# Nanobody edits against an Hpt domain-containing protein

The target, an Hpt domain-containing protein from Chitinibacteraceae: MGVEQDALRPALLDAELASVERALTEVRMQIGMDLRAELLGAFLPLLQETMQRLPVALAAGEAEQAVRYAHKLKGAALQLGAGQLADGCRQIEAAARGGLLDTAAAALPRVLQLGHGLLSRLKSQ

The starting nanobody, numbered sequentially along its chain: QVQLQESGGGLVQAGGSLRLSCAASGSIDGALLIGWYRQAPGKEREFVAGILRQPSSVYADSVKGRFTISRDNDTVYLQMNSLKPEDTAVYYCAAIFRRGAGGARLKQYWGQGTQVTVSS

A model of the two together, with the target as the first chain:
């Protein structure tokens, strides 16, 4: 059994998923076409790559690369209504731009928990 | 603000081709979707084709395989091949953005439209 990190993590993930589902519904209603497959097809690979590479960049002290990963995921998350994920990415981006890699690394666990949770839940349809 | 201007419409025989252009006079970077809608007389406006932010193209089923959307900087093109009389419509360019810190509302910018008429 892994160590449970925060009692709020399951409720936070549920709220984030609900926000994503509302955003996808709004797209369908406003655009007039169900674009779930297309939007998730673009988002999920980016999310998976970022979850794999952002921690490595931070651990290696690669501030510019960490900024690029965090910035790109922040933008994609906002487009899908994943506001908490985007906020975590914003914090990492800002800290890494300032050279504060310990601060950036402190924000990483929440991003990873939300990101892996979204990957798991959104891949299962 | 974004302003969109369509061109390239006209009259064409069934089976023919047309290429529509949409020039944007503002940045369309960051748009959720930039693309084309159409409205035939007496019908509701319907989605035709679009380019999503992670540059992938999406098409309505009725045009798949016949229409191709593409983008060069701030100009978006719709290549329409194998045209059918039922493709007759006013074609509108649209740029759609997600707005605000909450992201609760989409903002849509539209061109004035260009007429495509496909004769049998």
């Amino acid at each position: 059994m892994g160590v449970e990190q925060d009692a709020l993590r399951p409720a936070l993930l549920d709220a984030e998923l609900a926000s994503v589902e509302r955003a996808l519904t709004e797209v369908r209603m406003q655009i007039g076409m169900d674009l779930r497959a297309e939007l998730l097809g673009a988002f999920l690979p980016l999310l998976q790559e970022t979850m794999q590479r952002l921690p490595v960049a931070l651990a290696a002290g690669e501030a510019e690369q960490a900024v690029r990963y965090a910035h790109k995921l922040k933008g994609a998350a906002l487009q899908l209504g994943a506001g908490q994920l985007a906020d975590g990415c914003r914090q990492i981006e800002a800290a890494a731009r300032g050279g504060l890699l310990d601060t950036a690394a402190a924000a990483l666990p929440r991003v990873l928990q939300l990101g892996h949770g979204l990957l798991s839940r959104l891949k299962s349809q | 603000q974004v302003q969109l201007q369509e061109s390239g419409g006209g009259l064409v025989q069934a089976g023919g081709s047309l290429r529509l252009s949409c020039a944007a006079s503002g940045s369309i970077d960051g748009a959720l979707l930039i693309g084309w809608y159409r409205q035939a007389p007496g019908k509701e406006r319907e989605f035709v084709a679009g380019i999503l932010r992670q540059p992938s193209s999406v098409y309505a089923d009725s045009v798949k395989g016949r229409f191709t959307i593409s983008r060069d900087n701030d100009t978006v093109y719709l290549q329409m091949n194998s045209l059918k009389p039922e493709d007759t419509a006013v074609y509108y360019c649209a740029a759609i953005f997600r707005r605000g810190a909450g992201g609760a509302r989409l903002k849509q910018y539209w061109g004035q439209g260009t007429q495509v008429t496909v004769s049998s």

All structures and binding effects described here were predicted by computation, and none was measured.

## CDR2 and the stretch around target Leu39

The first mutant combined Leu52Thr and Gln54Leu in CDR2, and the modelled interface deteriorated. Binder Leu52 had packed against target Glu38 and Leu39, whereas the shorter threonine reached only Leu39. Leu54 kept the glutamine's contact with target Ala42 and added Leu39, Phe43 and Ala76, but in CDR3, Ile96 lost target Ile31 and Leu106 lost Val27. The new hydrophobic contacts may have come at the expense of the fit elsewhere. The starting design remained the template.

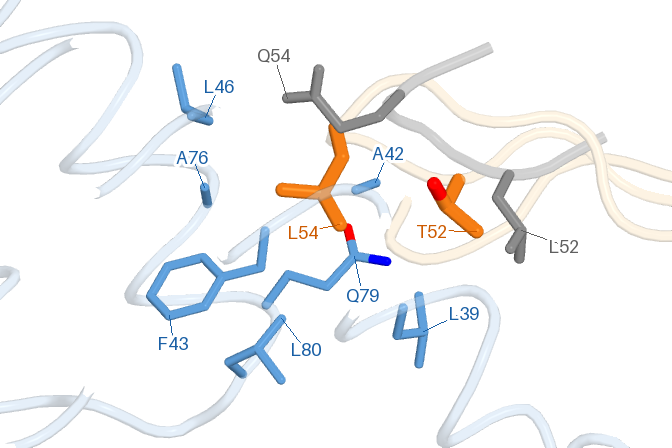
Gln54Leu and Leu52Thr near target Leu39, Ala42, Phe43 and Ala76, with old side chains gray, new ones orange and target residues blue. In every panel, a dashed line is a polar contact in that particular model; only those that persist from model to model count as bonds in the text.

Gln54Ser, paired with Lys107Tyr in CDR3, gave a predicted gain. Serine merely grazed target Ala42, where glutamine had packed, and neither residue at binder position 107 held a steady contact. The contacts did not explain the gain or assign it to either edit. Both were carried into the template.

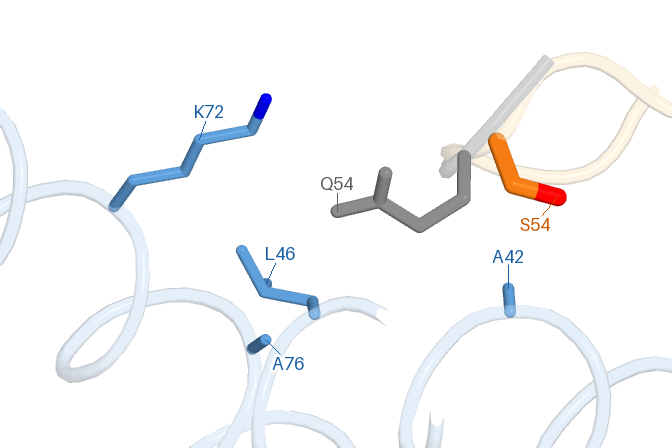
Gln54Ser with target Ala42, Leu46, Lys72 and Ala76.

## Around target Glu26 and Ile31

With Ala104Leu and Arg105His in CDR3, computed binding was essentially unchanged. Ala104 had brushed target Glu26, and the leucine packed on Ala23 instead. His105 just reached Glu26, while the arginine had no steady partner. Backbone hydrogen bonds also appeared from binder Gly30 to target Gln79 and from binder Leu106 to Glu26, without net benefit, and the edits were not kept.

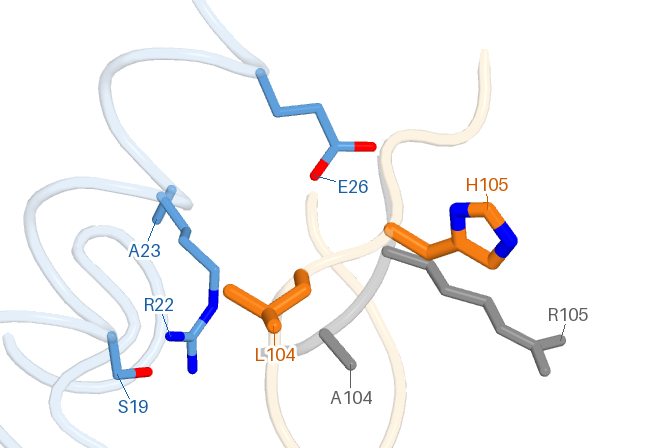
Ala104Leu and Arg105His beside target Arg22, Ala23 and Glu26.

Predicted affinity increased with Ile96Phe alone. Both the old and new CDR3 side chains packed on target Ile31, which was also contacted by binder Leu33, Tyr37 and Phe47. The broader aromatic ring probably filled the space around this hydrophobic residue more completely. Phe96 joined the template.

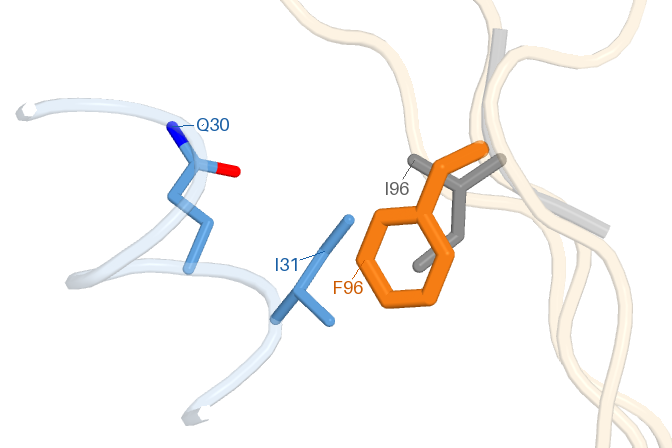
Ile96Phe next to target Gln30 and Ile31.

## CDR2 and neighbouring CDR1

Leu52Ile made the modelled interaction weaker and was dropped. Either isomer packed on target Glu38. Binder Leu32 gained contact with target Leu39, and binder Arg98 a backbone hydrogen bond to Gln79, but framework Phe47 came off target Ile31. Branching closer to the backbone may have shifted the nanobody enough to loosen that hydrophobic cluster.

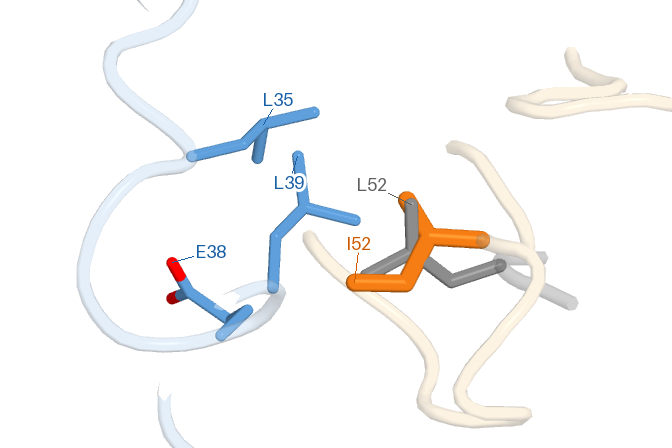
Leu52Ile with target Leu35, Glu38 and Leu39.

The mutant carrying Leu32Ser in CDR1 with Ser54Trp and Val58Asn in CDR2 suffered a large predicted loss and was discarded. In the template, Leu32 packed on target Val27, Val58 lay against Leu35 and Glu38, and Ser54 skimmed Ala42. The mutant could not be placed reliably, so its contacts were unknown. Making nonpolar contact residues polar and crowding in a tryptophan were both plausible causes.

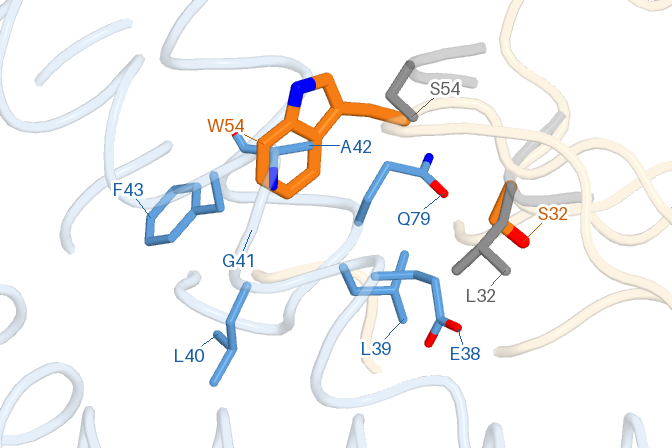
Ser54Trp and Leu32Ser, overlaid on the earlier design's pose, near target Glu38, Leu39, Ala42, Phe43 and Gln79.

## CDR3 and the surface around target Leu78

Gly100Leu left predicted affinity about where it was. The glycine had no steady contact, while leucine packed on target Leu78, Ala86 and Arg90. Binder Leu52, Arg53 and Arg98 also picked up contacts, but Leu106 lost target Val27. Gains and losses may have cancelled, and the template kept its glycine.

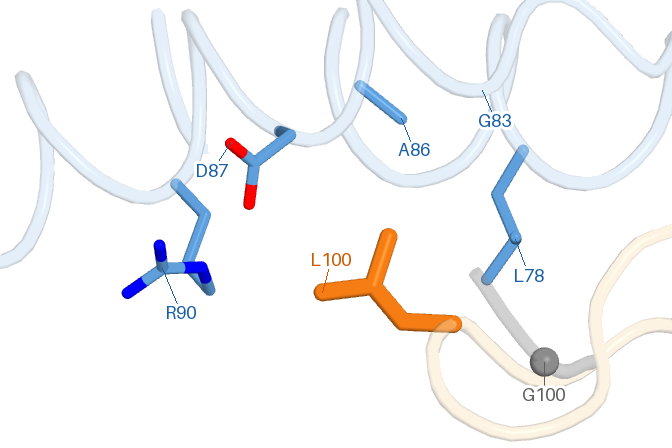
Gly100Leu near target Leu78, Ala86 and Arg90, with the old binder superimposed on the new pose.

Next door, Ala101Val made no appreciable difference to computed binding and was not retained. Neither side chain engaged the target steadily, so the extra methyl groups apparently had nothing to bury against.

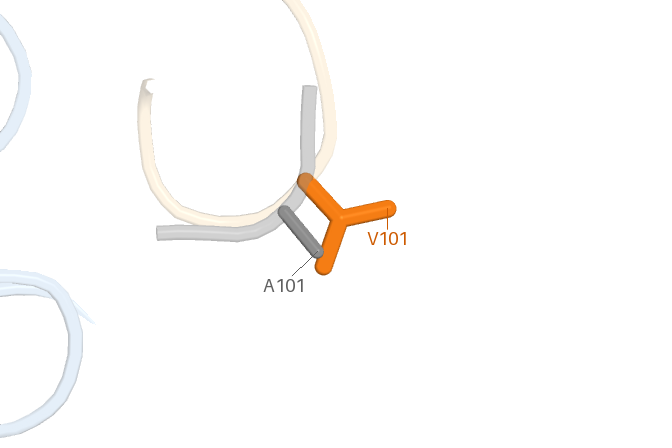
Ala101Val, with no target residue close enough to be drawn.

When Leu52Met, Phe96Leu and Arg98Lys were combined, computed binding went down sharply. No trustworthy pose emerged. The template's Leu52 had rested on target Glu38 and its Phe96 on Ile31. Its Arg98 had formed a salt bridge with Glu26, and had packed on Ala23 and Gln79 while hydrogen-bonding to their backbones. Lysine keeps the charge but lacks the guanidinium group that can serve several acceptors at once. That could have mattered, though any of these edits might have been responsible, and none was kept.

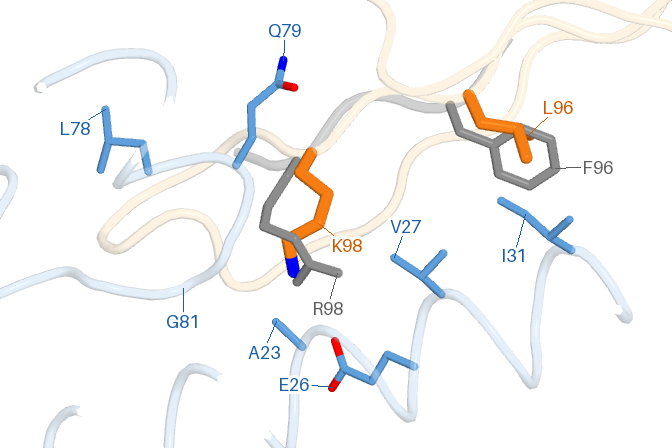
Arg98Lys and Phe96Leu with target Ala23, Glu26, Ile31 and Gln79.

Gly100Leu returned alongside Gly102Pro and Gln108Ser, and the modelled interface improved. Leu100 now packed on target Leu78 and Gln79. Pro102 settled against Leu78, where the glycine had only skimmed Leu78, Gly81 and Gly83. Ser108 gave up the glutamine's hydrogen bond to target Gln30, and binder Arg98 let go of Ala23. Since Leu100 alone had been neutral, the gain seemed to need at least one of its companions, perhaps because proline stiffened the loop against a hydrophobic patch. This mutant became the template.

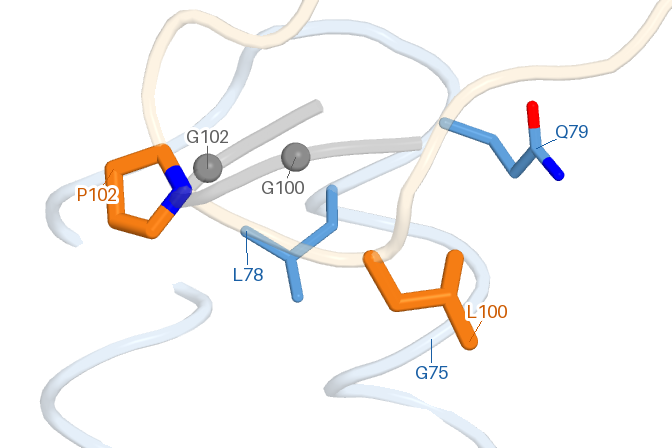
Gly100Leu and Gly102Pro by target Gly75, Leu78 and Gln79, with the old binder superimposed on the new pose.

## The loops along target Glu26 to Gln30 and beyond

Tyr59Phe in CDR2 together with Leu106Ser in CDR3 made the modelled interaction much weaker, and the template stood. Either ring at binder position 59 only brushed target Met33. Leu106, however, had packed along target Glu26, Val27 and Gln30, with a backbone hydrogen bond to Glu26, and serine retained just a glancing touch on Gln30. Binder Pro102 also left Leu78, although Arg98 regained Ala23. The missing leucine was the likelier cause, but this pair could not establish that.

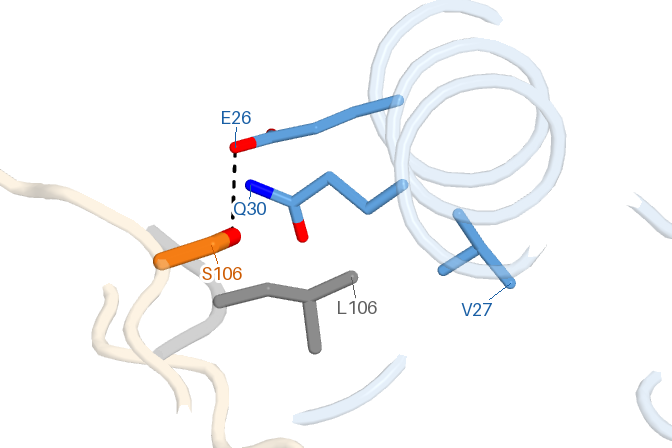
Leu106Ser facing target Glu26, Val27 and Gln30.

Predicted affinity decreased with Pro102Trp and Arg105Lys, which were not adopted. Tryptophan found no steady partner in place of the proline's contact with target Leu78, while lysine grazed Glu26 as arginine had. Target Glu26 lost both its salt bridge with binder Arg98 and its hydrogen bond with the Leu106 backbone. New contacts from binder Arg53 to Gly75 and Gln79, and from Arg98 to the Ala23 backbone, evidently did not compensate.

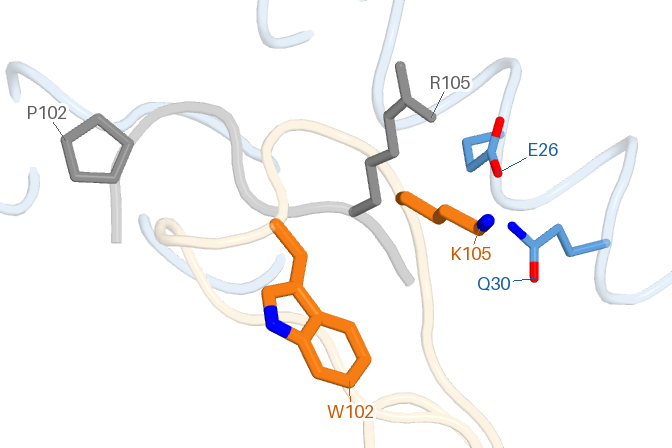
Pro102Trp and Arg105Lys with target Glu26 and Gln30, the old binder superimposed on the new pose.

Arg105Ile on its own brought a predicted loss and was set aside. Both side chains made only marginal contact with target Glu26, so the direct contacts explained little. Binder Leu32 gained Gln79 and Arg98 bonded to the Ala23 backbone, but Pro102 slipped off Leu78, suggesting an indirect effect on the shape of the loop.

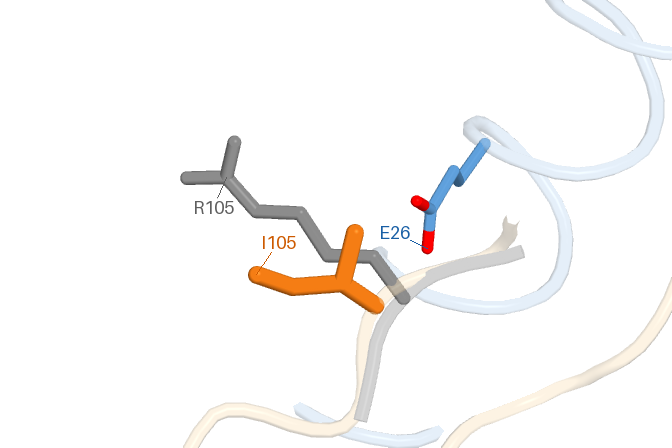
Arg105Ile near target Glu26.

In CDR1, Leu32Tyr sent computed binding down. The leucine had lightly touched target Val27, Ile31, Leu39 and Gln79, and tyrosine packed more firmly on all but Ile31. Meanwhile binder Leu106 stopped packing on Glu26, so the larger ring may have nudged CDR3 out of place. Leu32 stayed.

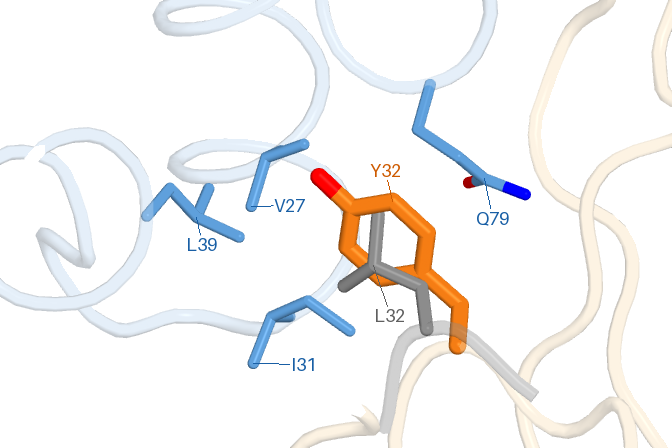
Leu32Tyr among target Val27, Ile31, Leu39 and Gln79.

The modelled interface deteriorated severely with Leu106Ala, and the template was again unchanged. Alanine packed on target Gln30 but lost Val27 and Glu26, including the backbone hydrogen bond. Binder Arg98 stopped packing on Gln79 and Pro102 on Leu78, while new contacts from Arg98 to Ala23 and from the Tyr107 backbone to Gln30 offered no rescue. This single edit agreed with the serine mutant, suggesting that the leucine's bulk anchored CDR3 on the helix.

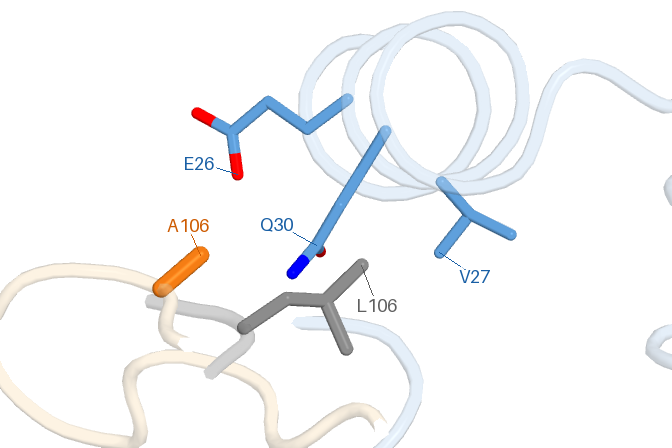
Leu106Ala opposite target Glu26, Val27 and Gln30.

Tested alone, Pro102Trp decreased predicted affinity and was not kept. The indole again made no steady contact, forfeiting the proline's packing on target Leu78, although binder Leu32 and Arg53 gained Gln79. This edit was therefore enough for a loss without Arg105Lys, probably because a compact ring suited the turn better.

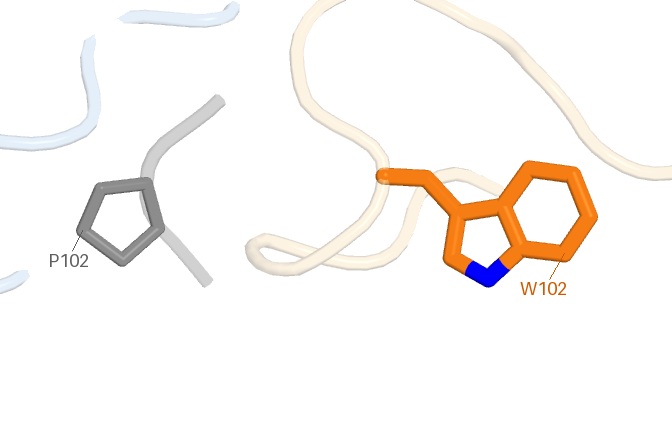
Pro102Trp, with the old binder superimposed on the new pose and no target residue near enough to be drawn.

## The resulting interface

The best design carried Gln54Ser, Ile96Phe, Gly100Leu, Gly102Pro, Lys107Tyr and Gln108Ser. It showed a large predicted gain over the start, with a confidently modelled interface.

Its sequence: QVQLQESGGGLVQAGGSLRLSCAASGSIDGALLIGWYRQAPGKEREFVAGILRSPSSVYADSVKGRFTISRDNDTVYLQMNSLKPEDTAVYYCAAFFRRLAPGARLYSYWGQGTQVTVSS

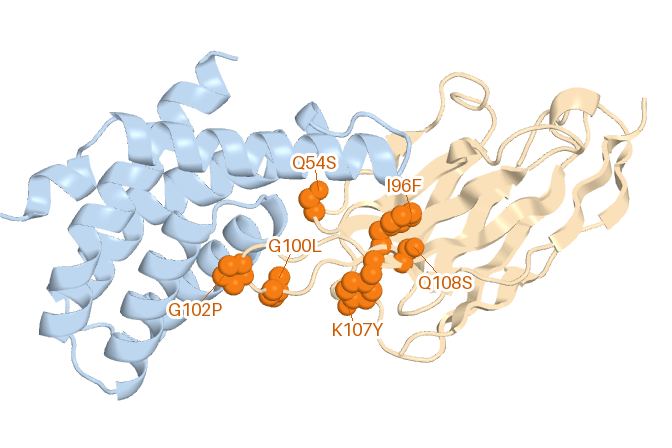
The whole final complex, with the target pale blue, the binder pale orange and side chains that differ from the start as orange spheres.

The predictions favored a hydrophobic cluster around target Ile31, built from binder Leu33, Tyr37, Phe47 and an aromatic residue at position 96. They also favored a full-sized leucine at binder position 106, lying along target Glu26, Val27 and Gln30. Binder Arg98 linked Glu26 to the Gln79 backbone, and Leu52 and Val58 covered target Glu38 and Leu35, although Arg98 and Val58 were never edited alone. Target Leu78 was best served by Leu100 with a compact Pro102, a pairing that arrived together with Ser108.

The changes to avoid, by these predictions, were a small side chain at binder position 106, isoleucine at 52 or 105, tyrosine at 32 and tryptophan at 102. Large hydrophobic residues at 54 were also suspect, though seen only in combinations. Added contacts gave no predicted benefit when they came with a looser hold on target Ile31 or the Glu26 to Gln30 helix.